# Minibinder design against a Mercenaria mercenaria MAM domain protein

The binder covered a patch of strands and adjoining loops, with both nonpolar and charged side chains, on MAM domain-containing glycosylphosphatidylinositol anchor protein 2-like from *Mercenaria mercenaria*. All structures and outcomes here came from prediction and scoring, with no laboratory measurement.

Target sequence, possibly one domain of the protein: MYIYIESSSPRKLGEHASLLSPVLPANRTMCFEFWYYMFGDGSGRLFVFLQNTCTKMETQVFKEAGDKGAQWNKASVTIARDSVPNDYRIVLMADVGATYHGNTAVDDLIIHDGPCQGSHGAPIVG

Starting 63-residue minibinder: LPKGLRLFPFSLSYDKEKKKGKTFYKEKEVEDEDGNPWLATFRVTVDKNGNLISAVMEKIEKL

Here is the predicted structure of the unmutated complex.
């Protein structure tokens, strides 16, 4: 089962689509994991932000850009408790790149208590 | 908050022509990692072409 953002419809360069989580509790270390698919003449970008529910201020914790081949990739993002002093939402955002032909899909978006397992929990800088 | 909840485990479906330019609610049954069912309520906003702008999971209830 997956969610994808269709890029074949009439979208303008710089338009985006966002998926927002339920409100998550402040001051708890959590792990956000998901699979993503970014294929095509893409230059499109995929971001994860943490949105403070009071101020709506967003902090970027993940970015990926461009064509990643016809394959699914896994992201693991540890959200440290001291980085979230307020209740927040996870915002997964995909934007349209330089062409209409890129496709971005995400699947299996899971949040767990505690840090991500393994050495690849740090955000990927794109 | 359920542990291991699959936040967006599915495609959102809606009638693009009927919903374009609107904000509406959609309920979907979702599962946690253990297979327990939950009812998620999404607030969905689409643009004038019927393309998704945002989907916000506003409420999650154990079934």
């Amino acid at each position: 089962m997956y969610i994808y953002i269709e890029s074949s419809s009439p979208r303008k360069l710089g338009e985006h689509a966002s998926l927002l989580s339920p409100v998550l509790p402040a001051n708890r270390t959590m792990c956000f994991e998901f699979w993503y698919y970014m294929f095509g003449d893409g230059s499109g970008r995929l971001f994860v932000f943490l949105q403070n529910t009071c101020t709506k201020m967003e902090t970027q914790v993940f970015k990926e850009a461009g064509d990643k081949g016809a394959q699914w990739n896994k992201a693991s993002v540890t959200i440290a408790r001291d980085s979230v002093p307020n209740d927040y939402r996870i915002v997964l955002m995909a934007d349209v790149g330089a062409t209409y032909h890129g496709n971005t899909a995400v699947d299996d978006l899971i949040i767990h208590d505690g840090p991500c397992q393994g050495s690849h929990g740090a955000p990927i800088v794109g | 908050l359920p542990k291991g909840l699959r936040l967006f485990p599915f495609s959102l479906s809606y009638d693009k022509e009927k919903k374009k330019g609107k904000t509406f609610y959609k309920e979907k049954e979702v599962e946690d990692e253990d297979g327990n069912p939950w009812l998620a309520t999404f607030r969905v906003t689409v643009d004038k072409n019927g393309n998704l702008i945002s989907a916000v999971m506003e409420k999650i209830e154990k079934l």

At the start, binder strand 1 ran along target L109–I111, and strand 4 paired with target S18–L20. Each variant was compared with the template, the best design so far, and its replacements were kept only if it came out ahead. All replacements are in the binder.

## 1. F10L and K28V

F10L with K28V left the score essentially unchanged. Leucine rested against target M1 as the loop phenylalanine had, while position 28, in strand 2, had no stable target contact with either side chain.

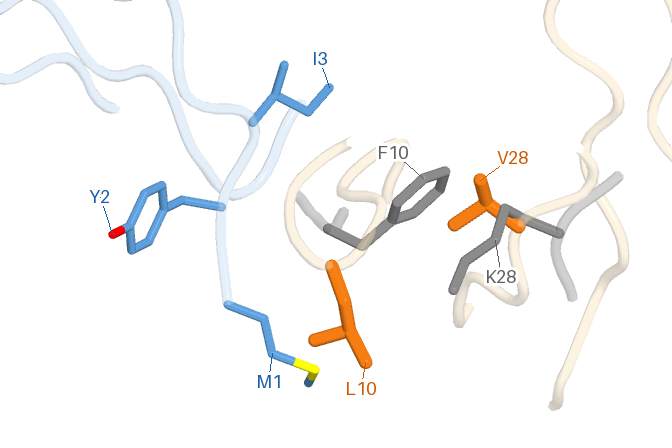
F10L and K28V with target M1, Y2 and I3; close-ups show old side chains in gray, new ones in orange and target residues in blue. Dashes in these pictures mark polar contacts in a single prediction; the text follows the consensus of the predictions, so the two can differ.

## 2. L1N and E33W

The variant carrying L1N and E33W was inferior by the score. The polar asparagine gave up the N-terminal leucine's contact with target L24. Tryptophan kept loop position 33 against target I110 and reached H112, and the backbone hydrogen bond to target I111 passed from binder G4 to L5. The lost nonpolar contact may have outweighed the new one.

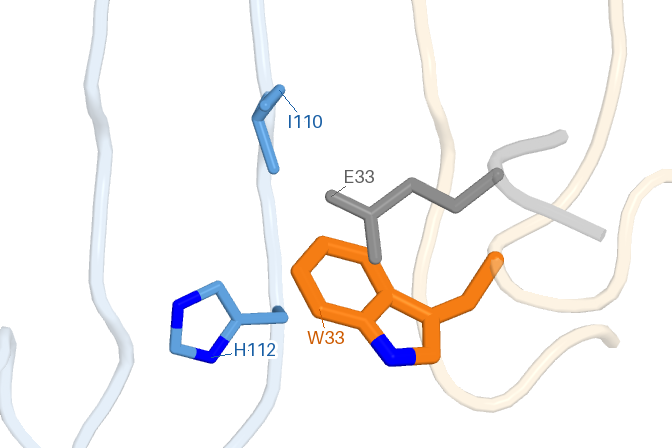
E33W beside target I110 and H112.

## 3. R6N and N51T

With R6N and N51T, the modelled interface deteriorated sharply, and the binder could not be placed reliably. In the template, strand 1 residue R6 formed a salt bridge with target D108 and lay against I110, while loop residue N51 touched target R11. Short, neutral asparagine cannot form that bridge, which is one plausible cause.

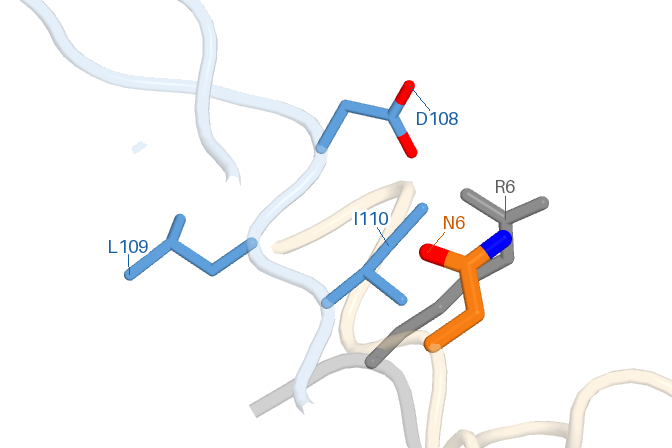
R6N with target D108, L109 and I110.

## 4. L5E and L7F

L5E plus L7F came out far behind in the prediction, with no dependable binding mode. In strand 1, L5 had only grazed target L109–I111, whereas L7 had contacted target F32 and L109 and hydrogen-bonded to the L109 backbone. A charge or a bulky ring may have fitted poorly along this nonpolar stretch.

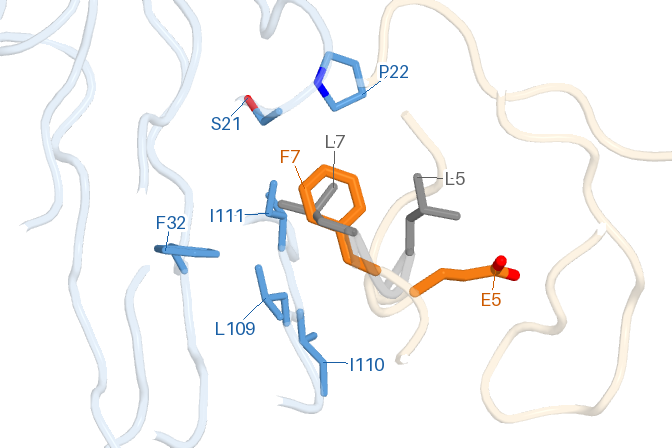
L5E and L7F near target F32 and L109–I111.

## 5. K3S and G4F

K3S and G4F were together predicted to strengthen binding, and the variant became the template. Serine traded the loop lysine's salt bridge to target D113 for a backbone hydrogen bond with the same residue. In strand 1, phenylalanine lay across target I110 and H112, probably covering surface that glycine could not.

Binder L5 took over the backbone bond to target I111, F8 gained target D107, and F10 gained target L19. Binder L1 and E33 left target L24 and I110, respectively.

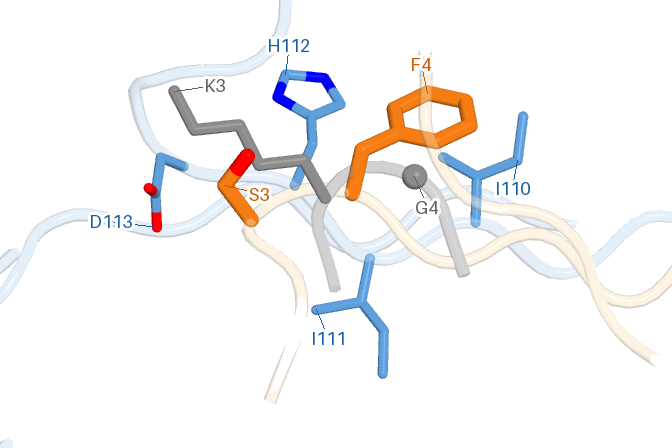
K3S and G4F along target I110–D113.

## 6. L52F and V56I

Combining L52F with V56I was predicted to weaken binding greatly. Loop position 52 kept its backbone bond to target R11 and its contact with A17, and added S18. In strand 4, isoleucine reached target R89 as well as L20. Elsewhere, binder L5 gained target P22, and F8 displaced S11 at target M1. These contacts offer no clear reason for the drop.

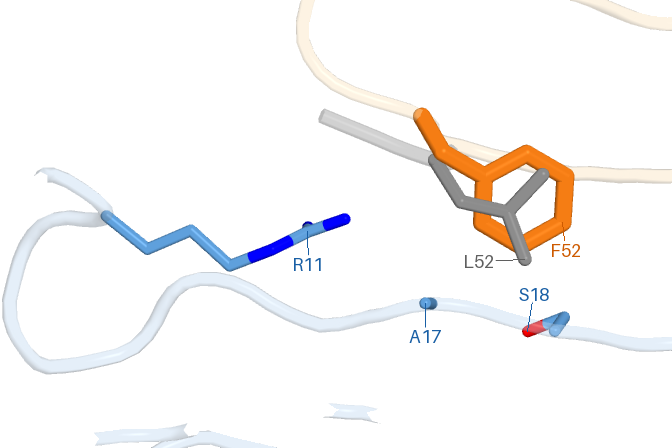
L52F with target R11, A17 and S18.

## 7. V56L and M57F

V56L with M57F was far inferior by the score and gave no trustworthy docked structure. V56 had sat against target L20, while M57 had bonded through its backbone to target L20 and R89 and touched P22. Either replacement could have disturbed the pairing of strand 4 with the target.

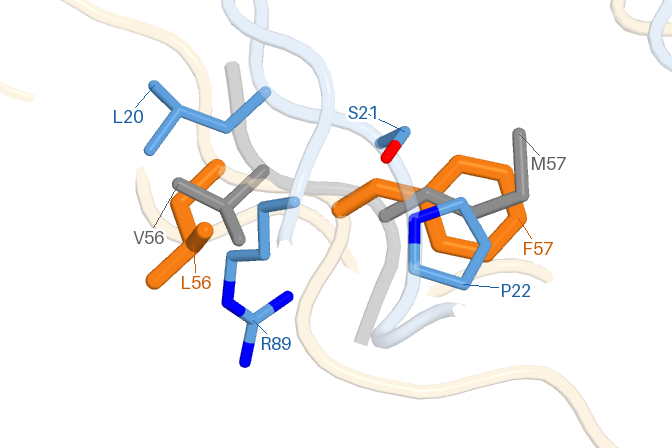
V56L and M57F near target L20–P22 and R89.

## 8. F8Y and K18N

The modelled interface improved with F8Y and K18N, making this the new template. Tyrosine lay against target D107 and D108 just as the loop phenylalanine had, and loop position 18 made no lasting target contact before or after. A hydroxyl may suit these acidic neighbours, but the unchanged contacts leave the gain unexplained.

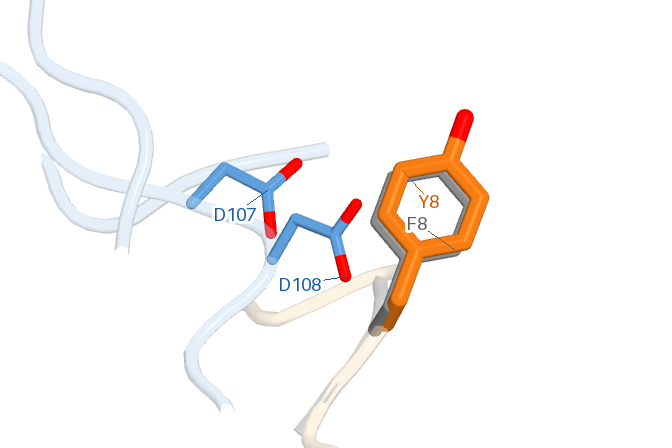
F8Y beside target D107 and D108.

## 9. R6M and N51F

R6M and N51F were predicted to diminish binding severely. Methionine still touched target I110 but could not make the salt bridge to D108, and phenylalanine met target P10 as well as R11. Binder L7 lost its backbone bond to target D108, and S3 and Y8 lost contact with target D113 and D107, respectively. The losses clustered around strand 1, suggesting that nonpolar contact alone was insufficient at position 6.

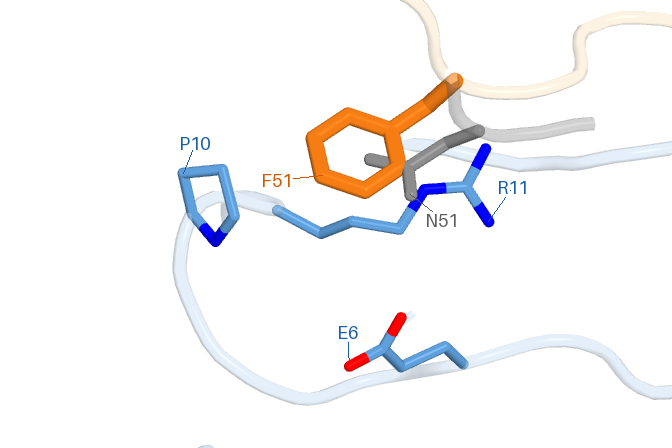
N51F near target P10 and R11.

## 10. F4Y and V56M

Pairing F4Y with V56M put the variant far behind in the prediction. Tyrosine retained target I110 and H112, and methionine touched target R89 in addition to L20. Isoleucine at position 56 had also reached R89 in a much poorer variant, hinting at crowding, although the added hydroxyl at position 4 could also have been responsible.

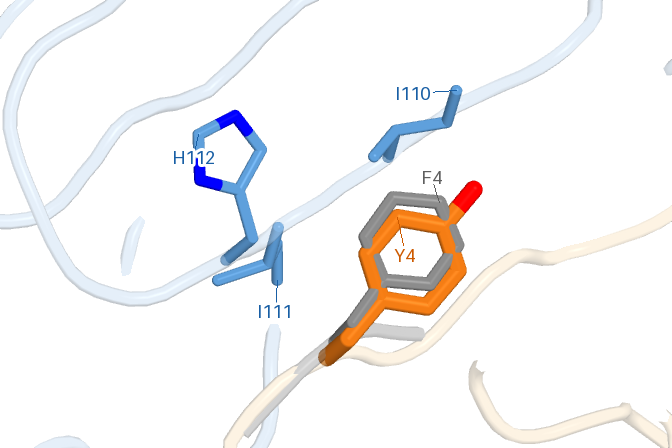
F4Y with target I110, I111 and H112.

## 11. N49F and N51Y

N49F with N51Y made little difference to the score, so the template stood. Loop position 49 lost a faint contact with target P10, and position 51 moved from target R11 to P10. This loop appeared to tolerate aromatic rings, which points to R6M as the likelier problem in variant 9.

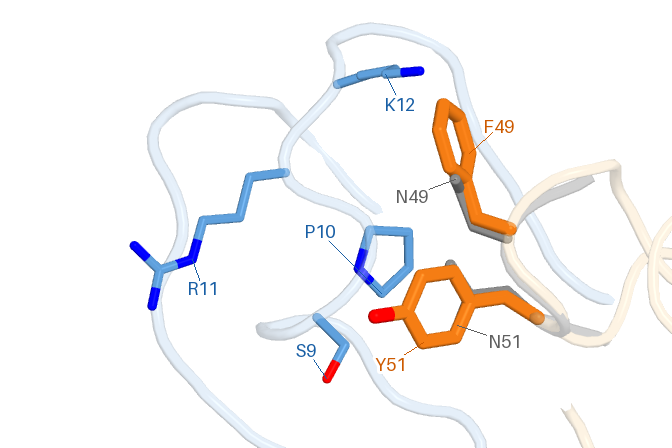
N49F and N51Y near target S9–K12.

## 12. F4G and S11V

The modelled interface deteriorated greatly under F4G and S11V. Glycine only skimmed target I110–H112, and loop position 11 remained marginal near target Y2. Binder S3 detached from target D113 and L7 lost its backbone bond to target D108, though L1 regained target L24. Together with variant 5, this suggested that the F4 ring helped seat strand 1.

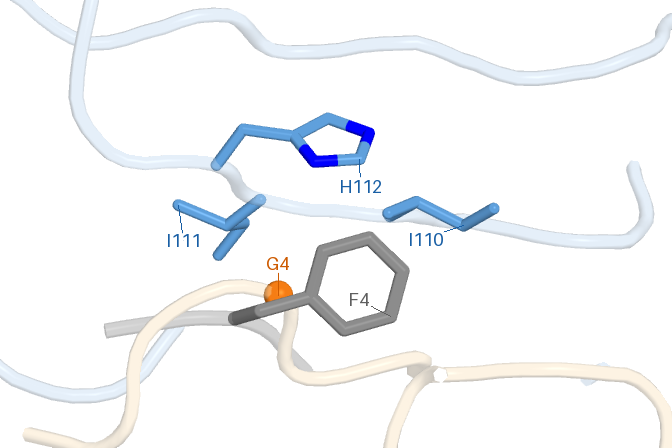
F4G beside target I110, I111 and H112.

## 13. R6E and Y8W

R6E plus Y8W was predicted to weaken binding substantially. Glutamate put a negative charge near target D108, presumably turning attraction into repulsion. Tryptophan left target D107 and D108 and only brushed I3 and L19. Backbone bonds from binder L7 to target D108 and from F10 to target I3 disappeared, as did S3's close contact with target D113.

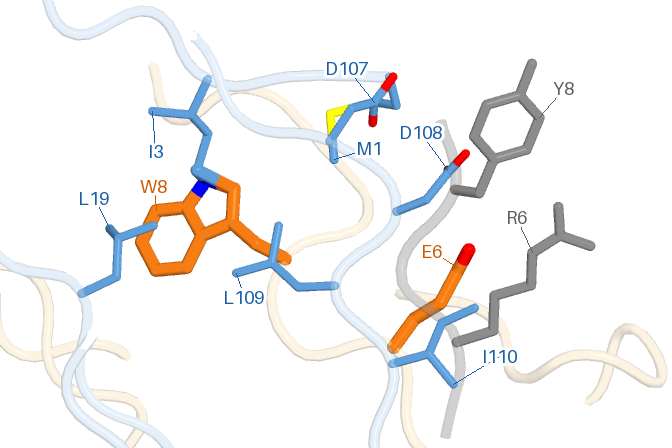
R6E and Y8W with target I3, L19 and D107–I110.

## 14. L7I and F10L

L7I with F10L was superior by the score and became the template. Isoleucine kept the backbone bond to target L109 but gave up the one to D108, along with side-chain contact with L109. Leucine preserved position 10's backbone bonds to target I3 and D107 and its contacts with I3, L19 and L109, and also fitted against V106 and D107. Binder M57 gained target S21.

Leucine may have settled into this largely nonpolar pocket better than a flat ring. F10L had made no evident difference in variant 1, where it touched target M1 instead, so any benefit probably depended on the surrounding residues.

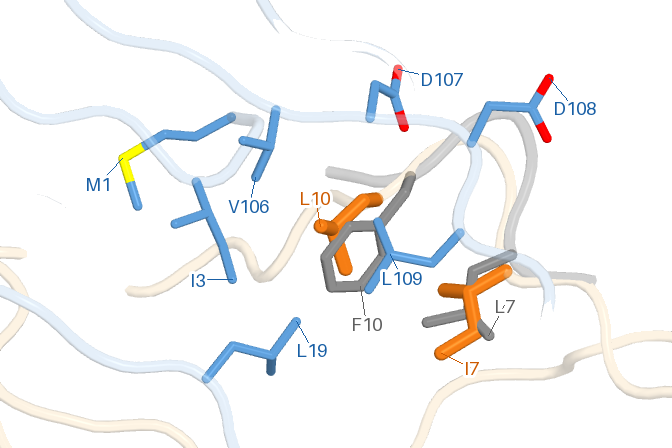
L7I and F10L with target I3, L19 and V106–L109.

## 15. I7M and L12S

I7M and L12S came out far behind in the prediction. Methionine restored side-chain contact with target L109, and serine, replacing a loop leucine that grazed target M1, hydrogen-bonded to the backbone of target Y4. However, binder L10 lost both its bond and its contact with target I3, and Y8 left target D107, while binder P9 moved against both. The loop's rearrangement probably cost more than the new contacts supplied.

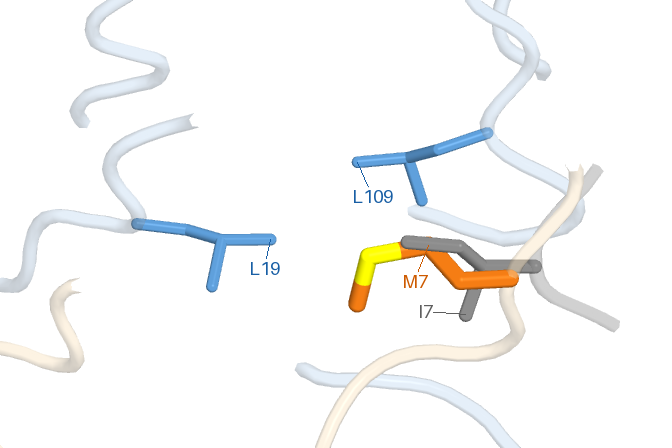
I7M near target L19 and L109.

## 16. N51M and V56G

With N51M and V56G, the design was far inferior by the score and its position on the target was uncertain. N51 had touched target R11, and V56 target L20. Glycine removes the side chain and favors strands much less than valine, making it the likelier cause given the earlier tolerance at position 51.

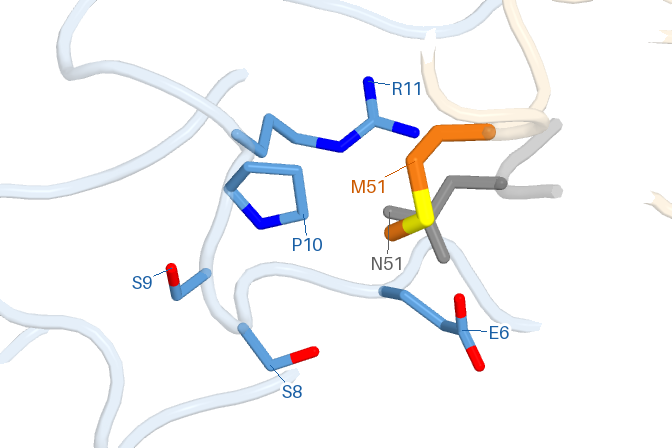
N51M near target S8–R11.

## 17. L5I and F42A

L5I with F42A was predicted to diminish binding greatly. Position 5 kept its backbone bond to target I111, but alanine in strand 3 lost the phenylalanine's contact with target L19. Binder Y8 left target D107 and D108, and L10 lost its backbone bond to target I3, which binder P9 now touched. F42 may have supported that loop as well as covering L19.

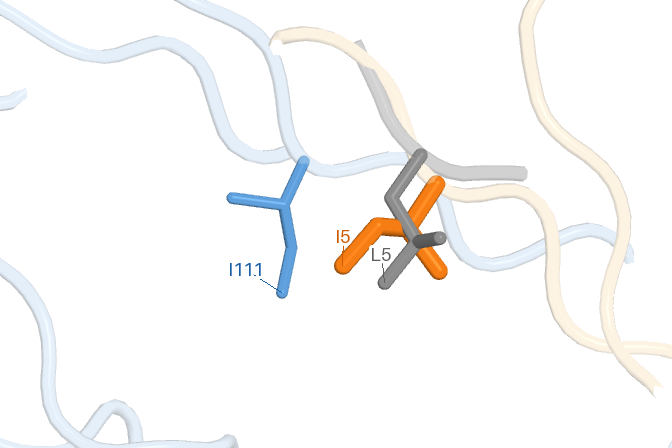
L5I beside target I111.

## Final design

Variant 14 was the best overall, carrying K3S, G4F, L7I, F8Y, F10L and K18N. It was far superior to the start by the score, and its interface was predicted with confidence.

Final sequence: LPSFLRIYPLSLSYDKENKKGKTFYKEKEVEDEDGNPWLATFRVTVDKNGNLISAVMEKIEKL

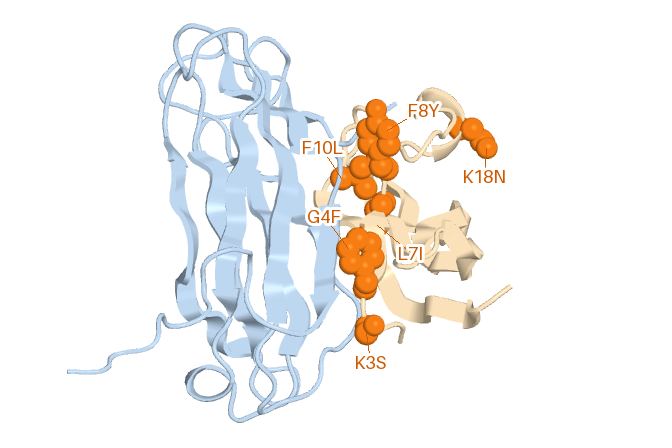
The final complex, with the target in pale blue, the binder in pale orange and side chains that differ from the start as orange spheres.

## What the predictions favor

The predictions favor backbone pairing along two target segments: binder S3, L5 and I7 with target D113, I111 and L109, and binder I53, A55 and M57 with target S18 and L20. Since replacements were always paired, individual side-chain preferences remain inferences.

Around the first segment, the models favor phenylalanine at binder position 4 over target I110 and H112, arginine at 6 for target D108, isoleucine at 7, and tyrosine at 8 beside target D107 and D108. Leucine at 10 suits the pocket formed by target I3, L19, V106 and L109. Along the second, they favor valine at binder position 56 against target L20, methionine at 57 near target P22, and phenylalanine at 42 against target L19. Binder positions 49 and 51 appear more permissive.

The predictions argue against neutralizing or reversing the charge of binder R6, removing the F4 or F42 rings, enlarging or shrinking V56, and pulling L10 away from target I3. Added contacts alone were a poor guide, as several variants that gained them fell far behind.